Client: The target is a toxin from Zetaproteobacteria, possibly just one domain of it. Its sequence: MPACKVKLSDLAVADLVNIENYTAKTWGEAQADKYLAQLEQRINWLAGHVQLGRSREDIEYGLFSFPEGHHIVFYRLNGSLLEVARILHESMDVTQQLSS

My starting antibody Fv, numbered sequentially along each chain, is: VH: EVKLLESGGGLVQPGGSQKLSCAASGFTFELNWMSWVRQAPGKGLEWIGEINDDGSTANYTPSLKDKFIISRDNAKNTLYLQMSKVRSEDTALYYCARMALVRKNYWGQGTTLTVSS VL: DIVMTQAAFSNPVTLGTSASISCRSSKSLQYGNLAPNLYWYLQKPGQSPQLLIYQTRYRASGVPDRFSSSGSGTDFTLRISRVEAEDVGVYYCAQLYSITITFGGGTKLEIK

The predicted pose of the binder on its target:
């Protein structure tokens, strides 16, 4: 499968910033750097494995999800583009977070 | 502290081969895509290419594709640039870099390759 | 390939005032409503490059809020408010829109 190009939405960028800040305050800068690298690694991996995500048509037509650590990466496919829509904590109410 | 230390530069004859190394420390090297970027004397930055985290895929500037090979050894935390058929135009400072999607980049100090006739 | 064009020199600026640096791409870097994959780097004299701005408008970690960037399509601008002596260097834009990354030629910021 050809690799898709990755693009983060404005909300996904904010999600990453919030995750880093929380992780750094709770477990320190080194752990925050490592965890953000794990999330970025997963996102880059998804660009080459776009069909392996779980369909989330229960939330939005064409939406997919894939877990990493304590978060879930939500993404859409648009031609050769993988758009990261959100990166939400596994305990969050996804319908509320994505329906706004 | 994050460190990227390039080595293997020096003087090479035109048509020759050279392998550059970049030793990484202070971050989780095996999770990160890595890049090589060069800068000819008095010139701007030129991206050479990148390699993904497990080394299975590399992307290159098209004009350099058959000339340079990027590889990595995650057990040694080392990034490599294999260069062949070098020319005087390949004289440059060669940087090892982690050019992430968001937020943080890491760059080495570079190693100088000089191709002399 | 996508060509990134910058003027080689900015207009000289007085310390404490604002500077603007322009960048133009040969093709649109726009993905619909999403921020373009346009990045800004600073190379201070004698140093390696450092990331300032990613995805057109987001500051990298540790970058002061006096740096900002905007743009869409093919035209992008980096603004530096309250320019300080440490801001001297060459500013590069880069597109990460395609699989291959290309840098602009760099714009040198001058203090008068």
């Amino acid at each position: 499968m050809p690799a898709c190009k990755v693009k983060l939405s404005d909300l996904a960028v904010a999600d990453l910033v919030n995750i880093e800040n929380y992780t750094a305050k709770t477990w320190g800068e080194a752990q925050a750097d490592k965890y953000l690298a794990q999330l970025e690694q997963r996102i880059n991996w998804l660009a080459g494995h776009v069909q392996l995500g779980r369909s989330r048509e229960d939330i939005e037509y064409g939406l997919f999800s894939f877990p990493e650590g304590h978060h879930i990466v939500f993404y859409r496919l648009n031609g050769s583009l993988l758009e990261v829509a959100r990166i939400l904590h596994e305990s969050m109410d996804v319908t509320q977070q994505l329906s706004s | 502290e994050v460190k990227l230390l390039e080595s293997g530069g020096g003087l090479v004859q035109p048509g020759g081969s050279q392998k550059l190394s970049c030793a990484a420390s202070g971050f989780t090297f095996e999770l990160n895509w890595m890049s090589w970027v060069r800068q000819a004397p008095g010139k701007g930055l030129e991206w050479i290419g990148e390699i993904n985290d497990d080394g299975s895929t590399a992307n290159y500037t098209p004009s350099l594709k058959d000339k340079f090979i990027i590889s990595r050894d995650n057990a040694k935390n080392t990034l490599y640039l294999q260069m062949s058929k070098v020319r005087s135009e390949d004289t440059a400072l060669y940087y090892c870099a982690r050019m992430a999607l968001v937020r943080k980049n890491y760059w080495g100090q570079g190693t100088t390759l000089t191709v002399s006739s | 390939d996508i060509v990134m064009t910058q003027a080689a020199f900015s207009n000289p600026v007085t310390l404490g005032t604002s500077a603007s640096i322009s960048c133009r791409s040969s093709k649109s870097l726009q993905y619909g409503n999403l921020a373009p994959n346009l990045y800004w780097y600073l190379q201070k004299p004698g140093q390696s490059p450092q990331l300032l701005i990613y995805q057109t408008r987001y500051r990298a970690s540790g970058v002061p809020d006096r740096f900002s960037s905007s743009g869409s399509g093919t035209d992008f601008t980096l603004r530096i408010s309250r320019v300080e002596a440490e801001d001297v260097g060459v500013y590069y834009c880069a597109q990460l829109y395609s699989i291959t990354i290309t840098f602009g030629g760099g714009t040198k910021l001058e203090i008068k």

Where is the site?

Consultant: It spans helical residues between Asp10 and Asn44 and a strand surface including Lys5, Lys7 and Leu81. Binder residues carry VH or VL here; untagged ones are the target's. All structures and binding effects we discuss are computed, not measured.

Client: What does VL Y97D in CDR-L3 do?

Consultant: It is predicted to strengthen binding greatly. The tyrosine only grazes Lys5, whereas the aspartate forms a salt bridge with Lys7. That charge pairing probably outweighs the contacts VL Ala35 and VL Asn37 lose with Lys7. This variant becomes the running best.

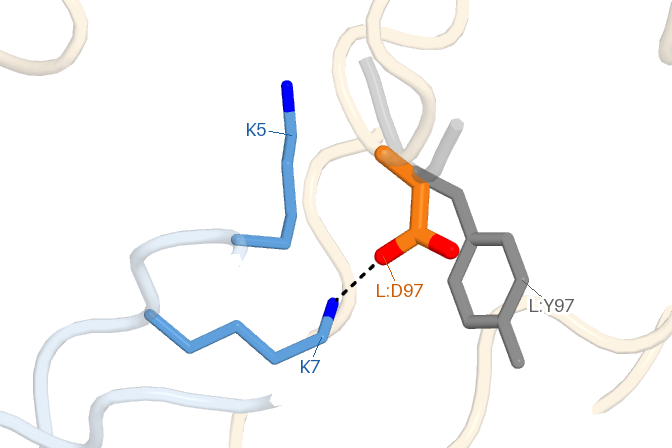
VL Y97D beside Lys5 and Lys7, with the old side chain gray, the new one orange and target residues blue. The close-ups each come from a single predicted structure, whose polar contacts are dashed; the text counts only contacts that most of the models share.

Client: What about VL L29W in CDR-L1 with VL L96D in CDR-L3?

Consultant: Computed binding goes down sharply. The leucine at VL 29 brushes Lys7, but neither new side chain holds a contact, and VL Tyr31 loses its packing on Lys7. The loops may be disturbed, though I cannot say by which edit.

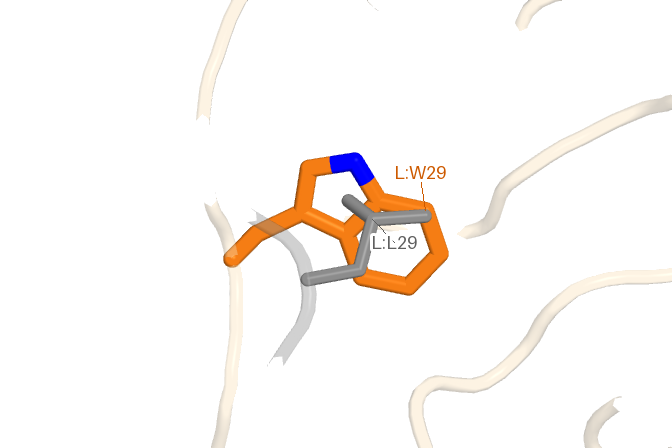
VL L29W, with the old binder overlaid on the new pose and no target residue near enough to draw.

Client: And VL N37R in CDR-L1 with VL D97E?

Consultant: Predicted binding is essentially unchanged, so the running best stays. Glutamate keeps the Lys7 salt bridge and adds a backbone hydrogen bond with Lys5, while arginine gives up the asparagine's hydrogen bond to the Val6 backbone. These effects may cancel.

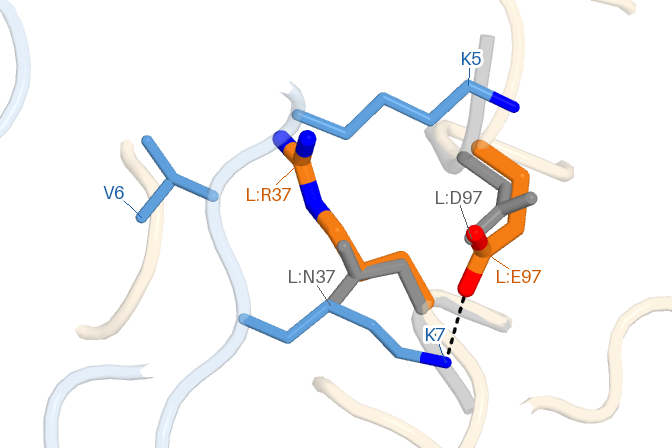
VL D97E and VL N37R beside Lys5, Val6 and Lys7.

Client: How do VH F27Y and VH L31G fare in CDR-H1?

Consultant: The predicted effect is negative. Tyrosine loses the phenylalanine's faint contact with Asp33. Glycine removes the leucine's packing on Ala37 and Gln38 and only skims Gln41. That lost packing is a plausible cause, though the edits come together.

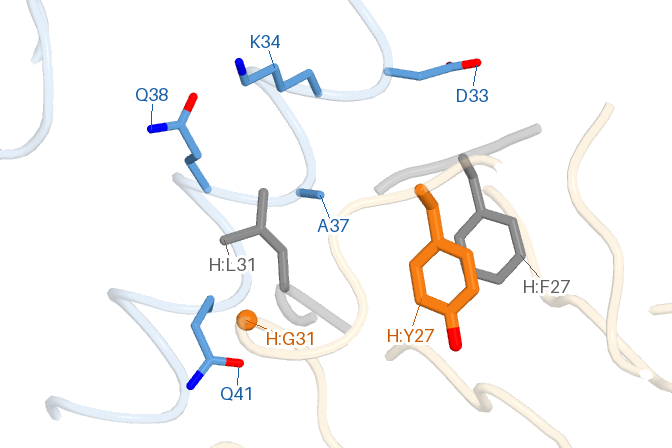
VH L31G and VH F27Y near Asp33, Ala37, Gln38 and Gln41.

Client: What about VH F27L alone?

Consultant: Computed binding holds level, and the edit is not kept. The light touch on Asp33 disappears, while VH Lys104 gains a salt bridge there. The ring seems to contribute little.

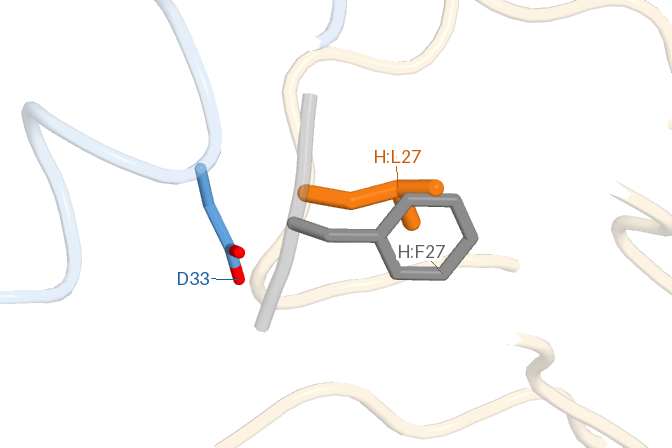
VH F27L near Asp33.

Client: And VH N32D in CDR-H1 with VL D97F?

Consultant: Predicted binding is much weaker. VH 32 trades a marginal contact with Ala37 for a hydrogen bond and packing with Gln41, but phenylalanine cannot keep the Lys7 salt bridge. The pose shifts, pulling VH Leu31 off Ala37 and Gln38. The missing acid probably matters, given what VL Y97D does alone.

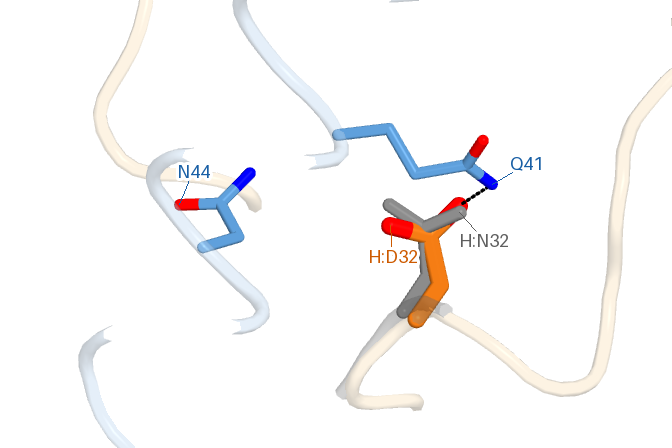
VH N32D near Gln41 and Asn44, with the old binder overlaid on the new pose.

Client: What happens with VH T28R in CDR-H1 and VH D53G in CDR-H2?

Consultant: Together they are predicted to weaken binding severely. The threonine scarcely reaches Lys34; the arginine meets Gln41 but sits near the like charge of Arg42. Glycine loses the aspartate's hydrogen bond and packing with Gln41. Repulsion, the lost bond or both could be responsible.

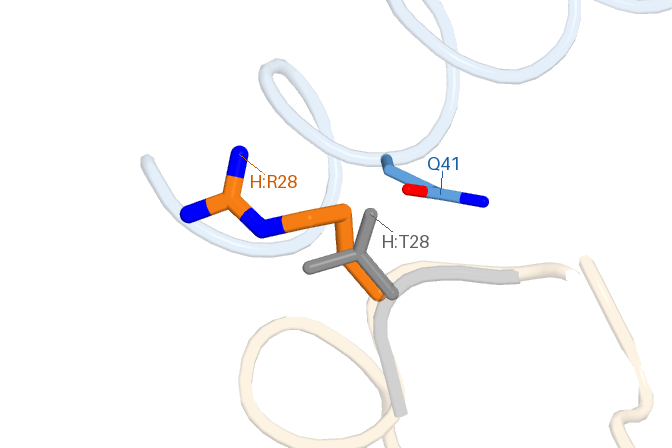
VH T28R near Gln41, with the old binder overlaid on the new pose.

Client: How about VL A35S in CDR-L1 with VL Y58F in CDR-L2?

Consultant: The predicted effect is neutral, and neither is carried forward. Phenylalanine still packs on Val13 but lacks the tyrosine's hydrogen bond to Asp10. Serine supplies one where alanine hardly makes contact, so one hydroxyl may stand in for the other.

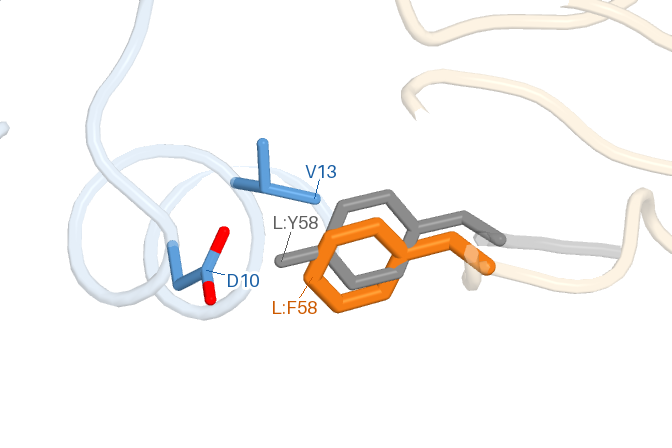
VL Y58F beside Asp10 and Val13.

Client: And VL L34Y in CDR-L1 with VL R57Y in CDR-L2?

Consultant: Computed binding goes down. At VL 34, tyrosine keeps the leucine's packing on Lys7, Ser9 and Glu83 and adds Leu8. At VL 57, the salt bridge to Asp10 vanishes with nothing replacing it, which is the likelier cost.

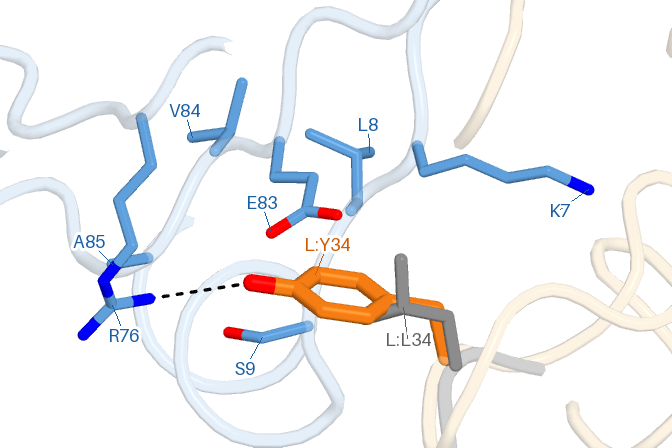
VL L34Y among Lys7, Leu8, Ser9 and Glu83.

Client: What of VH L101M in CDR-H3 with VL Y31D in CDR-L1?

Consultant: Predicted binding is stronger, making this the running best. Methionine preserves the leucine's packing on Val6 and Glu40 and its backbone hydrogen bond with Glu40. Aspartate packs on Lys7 and Leu81 as the tyrosine does, but adds salt bridges to Lys5 and Lys7. Those charges look like the main gain, although neither edit appears alone.

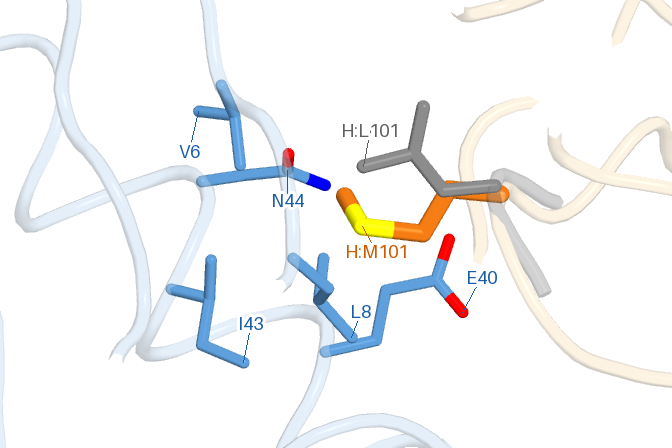
VH L101M among Val6, Leu8, Glu40, Ile43 and Asn44.

Client: What does VH L31I do?

Consultant: The predicted effect is strongly negative. Isoleucine packs on Gln41 and Trp45 instead of Ala37 and Gln38, the pose moves, and VH Asp53 lets go of Gln41. Branching next to the backbone may fit poorly where leucine sits.

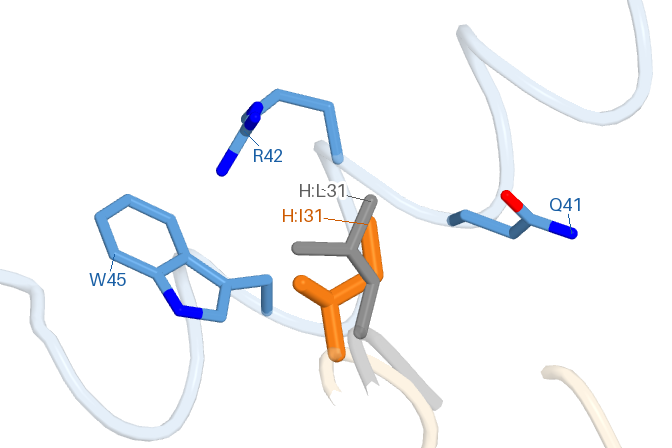
VH L31I near Gln41, Arg42 and Trp45, with the old binder overlaid on the new pose.

Client: And its neighbor, VH E30D?

Consultant: Computed binding hardly moves, so the glutamate stays. Both acids merely brush Gln41, which suggests side-chain length matters little here.

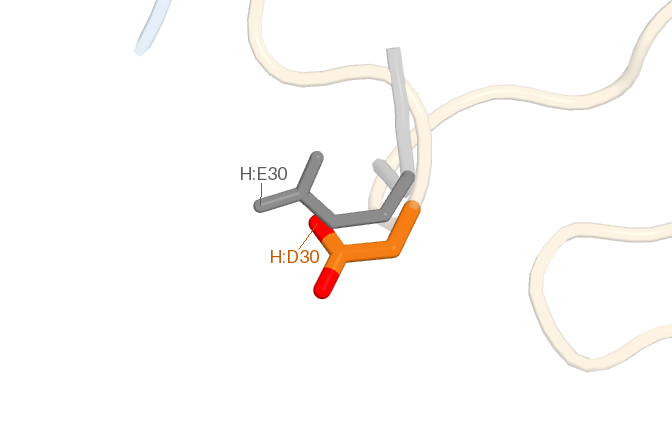
VH E30D, with no target residue near enough to draw.

Client: How does VH N32S with VH M101W fare?

Consultant: The pair is predicted to weaken binding a great deal. Serine, like the asparagine, makes only glancing contact. Tryptophan extends the packing to Leu8, Leu16 and Ile43, but the backbone hydrogen bond with Glu40 is gone. The ring may be too bulky, though the serine could share the blame.

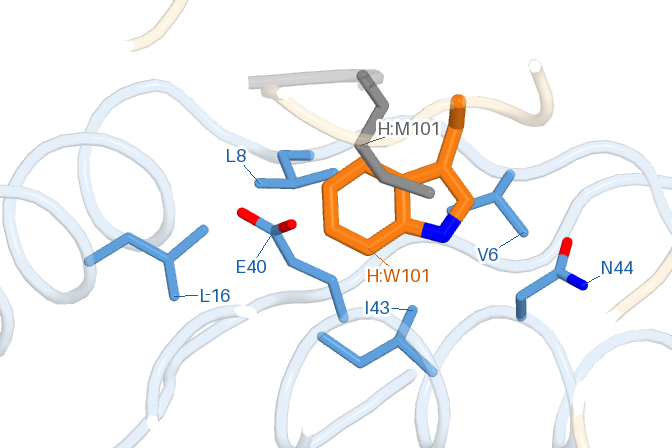
VH M101W among Val6, Leu8, Leu16, Glu40 and Ile43.

Client: What about VH L31T?

Consultant: Computed binding goes down steeply. Threonine hydrogen-bonds to Gln41 in place of the leucine's packing on Ala37 and Gln38. The pose shifts, separating VH Trp33 from Asn44 and VH Asp53 from Gln41. Alongside glycine and isoleucine, this suggests that leucine's particular shape matters.

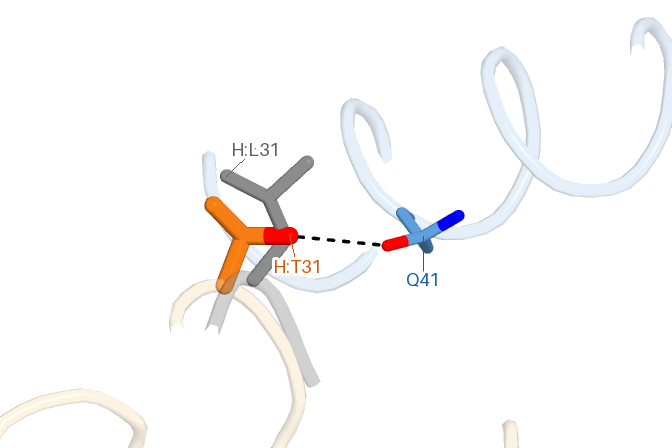
VH L31T near Gln41, with the old binder overlaid on the new pose.

Client: And VL Y54M, in the framework?

Consultant: Predicted binding stays about the same, as does the running best. Methionine drops the tyrosine's packing on Val13, but VH Val102 picks up that residue, perhaps compensating.

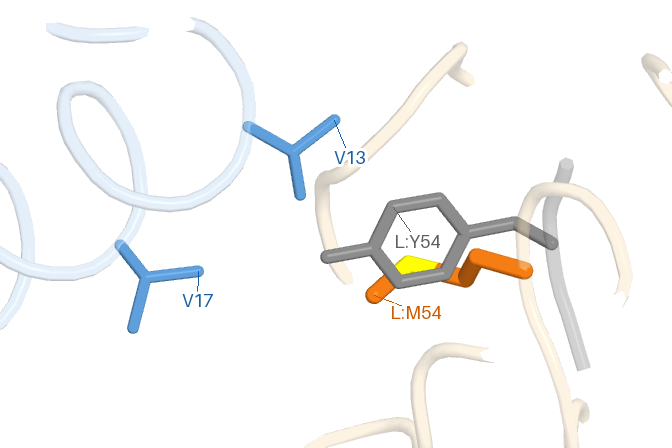
VL Y54M near Val13 and Val17.

Client: What do VH A100R in CDR-H3 and VL A35L do?

Consultant: The predicted effect is positive, and both are kept. Each replaces an alanine that scarcely meets the target. Arginine forms a salt bridge with Asp33, hydrogen-bonds to its backbone and packs on Ala37 and Glu40. Leucine packs on Ser9, Asp10 and Val13, and its backbone bonds to that of Leu8. Both seem to fill unused space, outweighing losses such as VH Tyr106's bond to Asp33, but their shares are unknown.

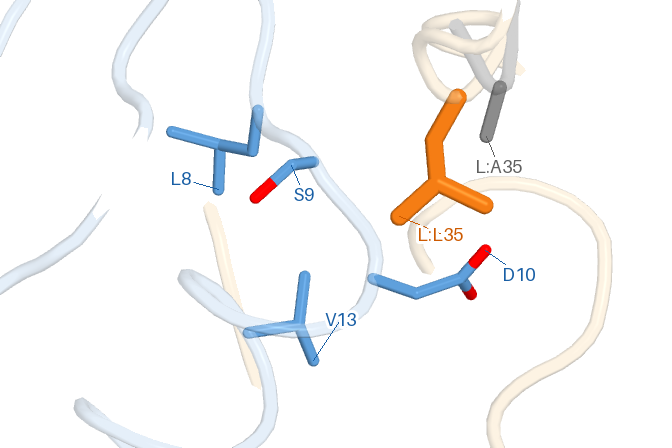
VL A35L beside Leu8, Ser9, Asp10 and Val13.

Client: Which design is best overall?

Consultant: That variant, carrying VH A100R, VH L101M, VL Y31D, VL A35L and VL Y97D. Its predicted binding is much stronger than the starting design's, and the interface is modelled with confidence. Its sequence: VH: EVKLLESGGGLVQPGGSQKLSCAASGFTFELNWMSWVRQAPGKGLEWIGEINDDGSTANYTPSLKDKFIISRDNAKNTLYLQMSKVRSEDTALYYCARMRMVRKNYWGQGTTLTVSS VL: DIVMTQAAFSNPVTLGTSASISCRSSKSLQDGNLLPNLYWYLQKPGQSPQLLIYQTRYRASGVPDRFSSSGSGTDFTLRISRVEAEDVGVYYCAQLDSITITFGGGTKLEIK

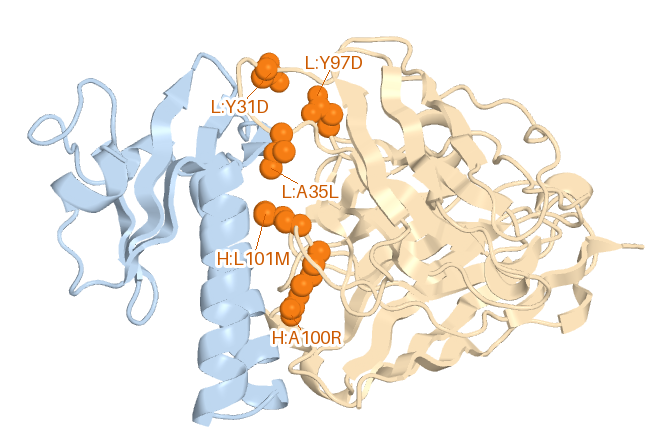
The whole final complex, with the target pale blue, the binder pale orange and side chains that differ from the start as orange spheres.

Client: So what does this target want from a binder?

Consultant: The predictions favor matching its charges. Acids at VL 97 and VL 31 face Lys5 and Lys7, with VL Y97D the one gain seen in isolation. Basic side chains meet the acidic helices: VH Arg98 and VH Arg100 at Asp33, VH Arg103 and VH Lys104 at Glu20, and VL Arg57 at Asp10.

They also favor moderately sized nonpolar side chains: leucine at VH 31 against the helix bearing Gln38, methionine at VH 101 against Leu8 and Ile43, and leucine at VL 35 against Val13. VH Asp53 supplies a hydrogen bond to Gln41.

They disfavor isoleucine or threonine at VH 31 and aromatics at VL 97. On evidence from paired edits only, also avoid glycine at VH 31 or VH 53, tryptophan at VH 101 or VL 29, arginine near Arg42, and losing VL Arg57.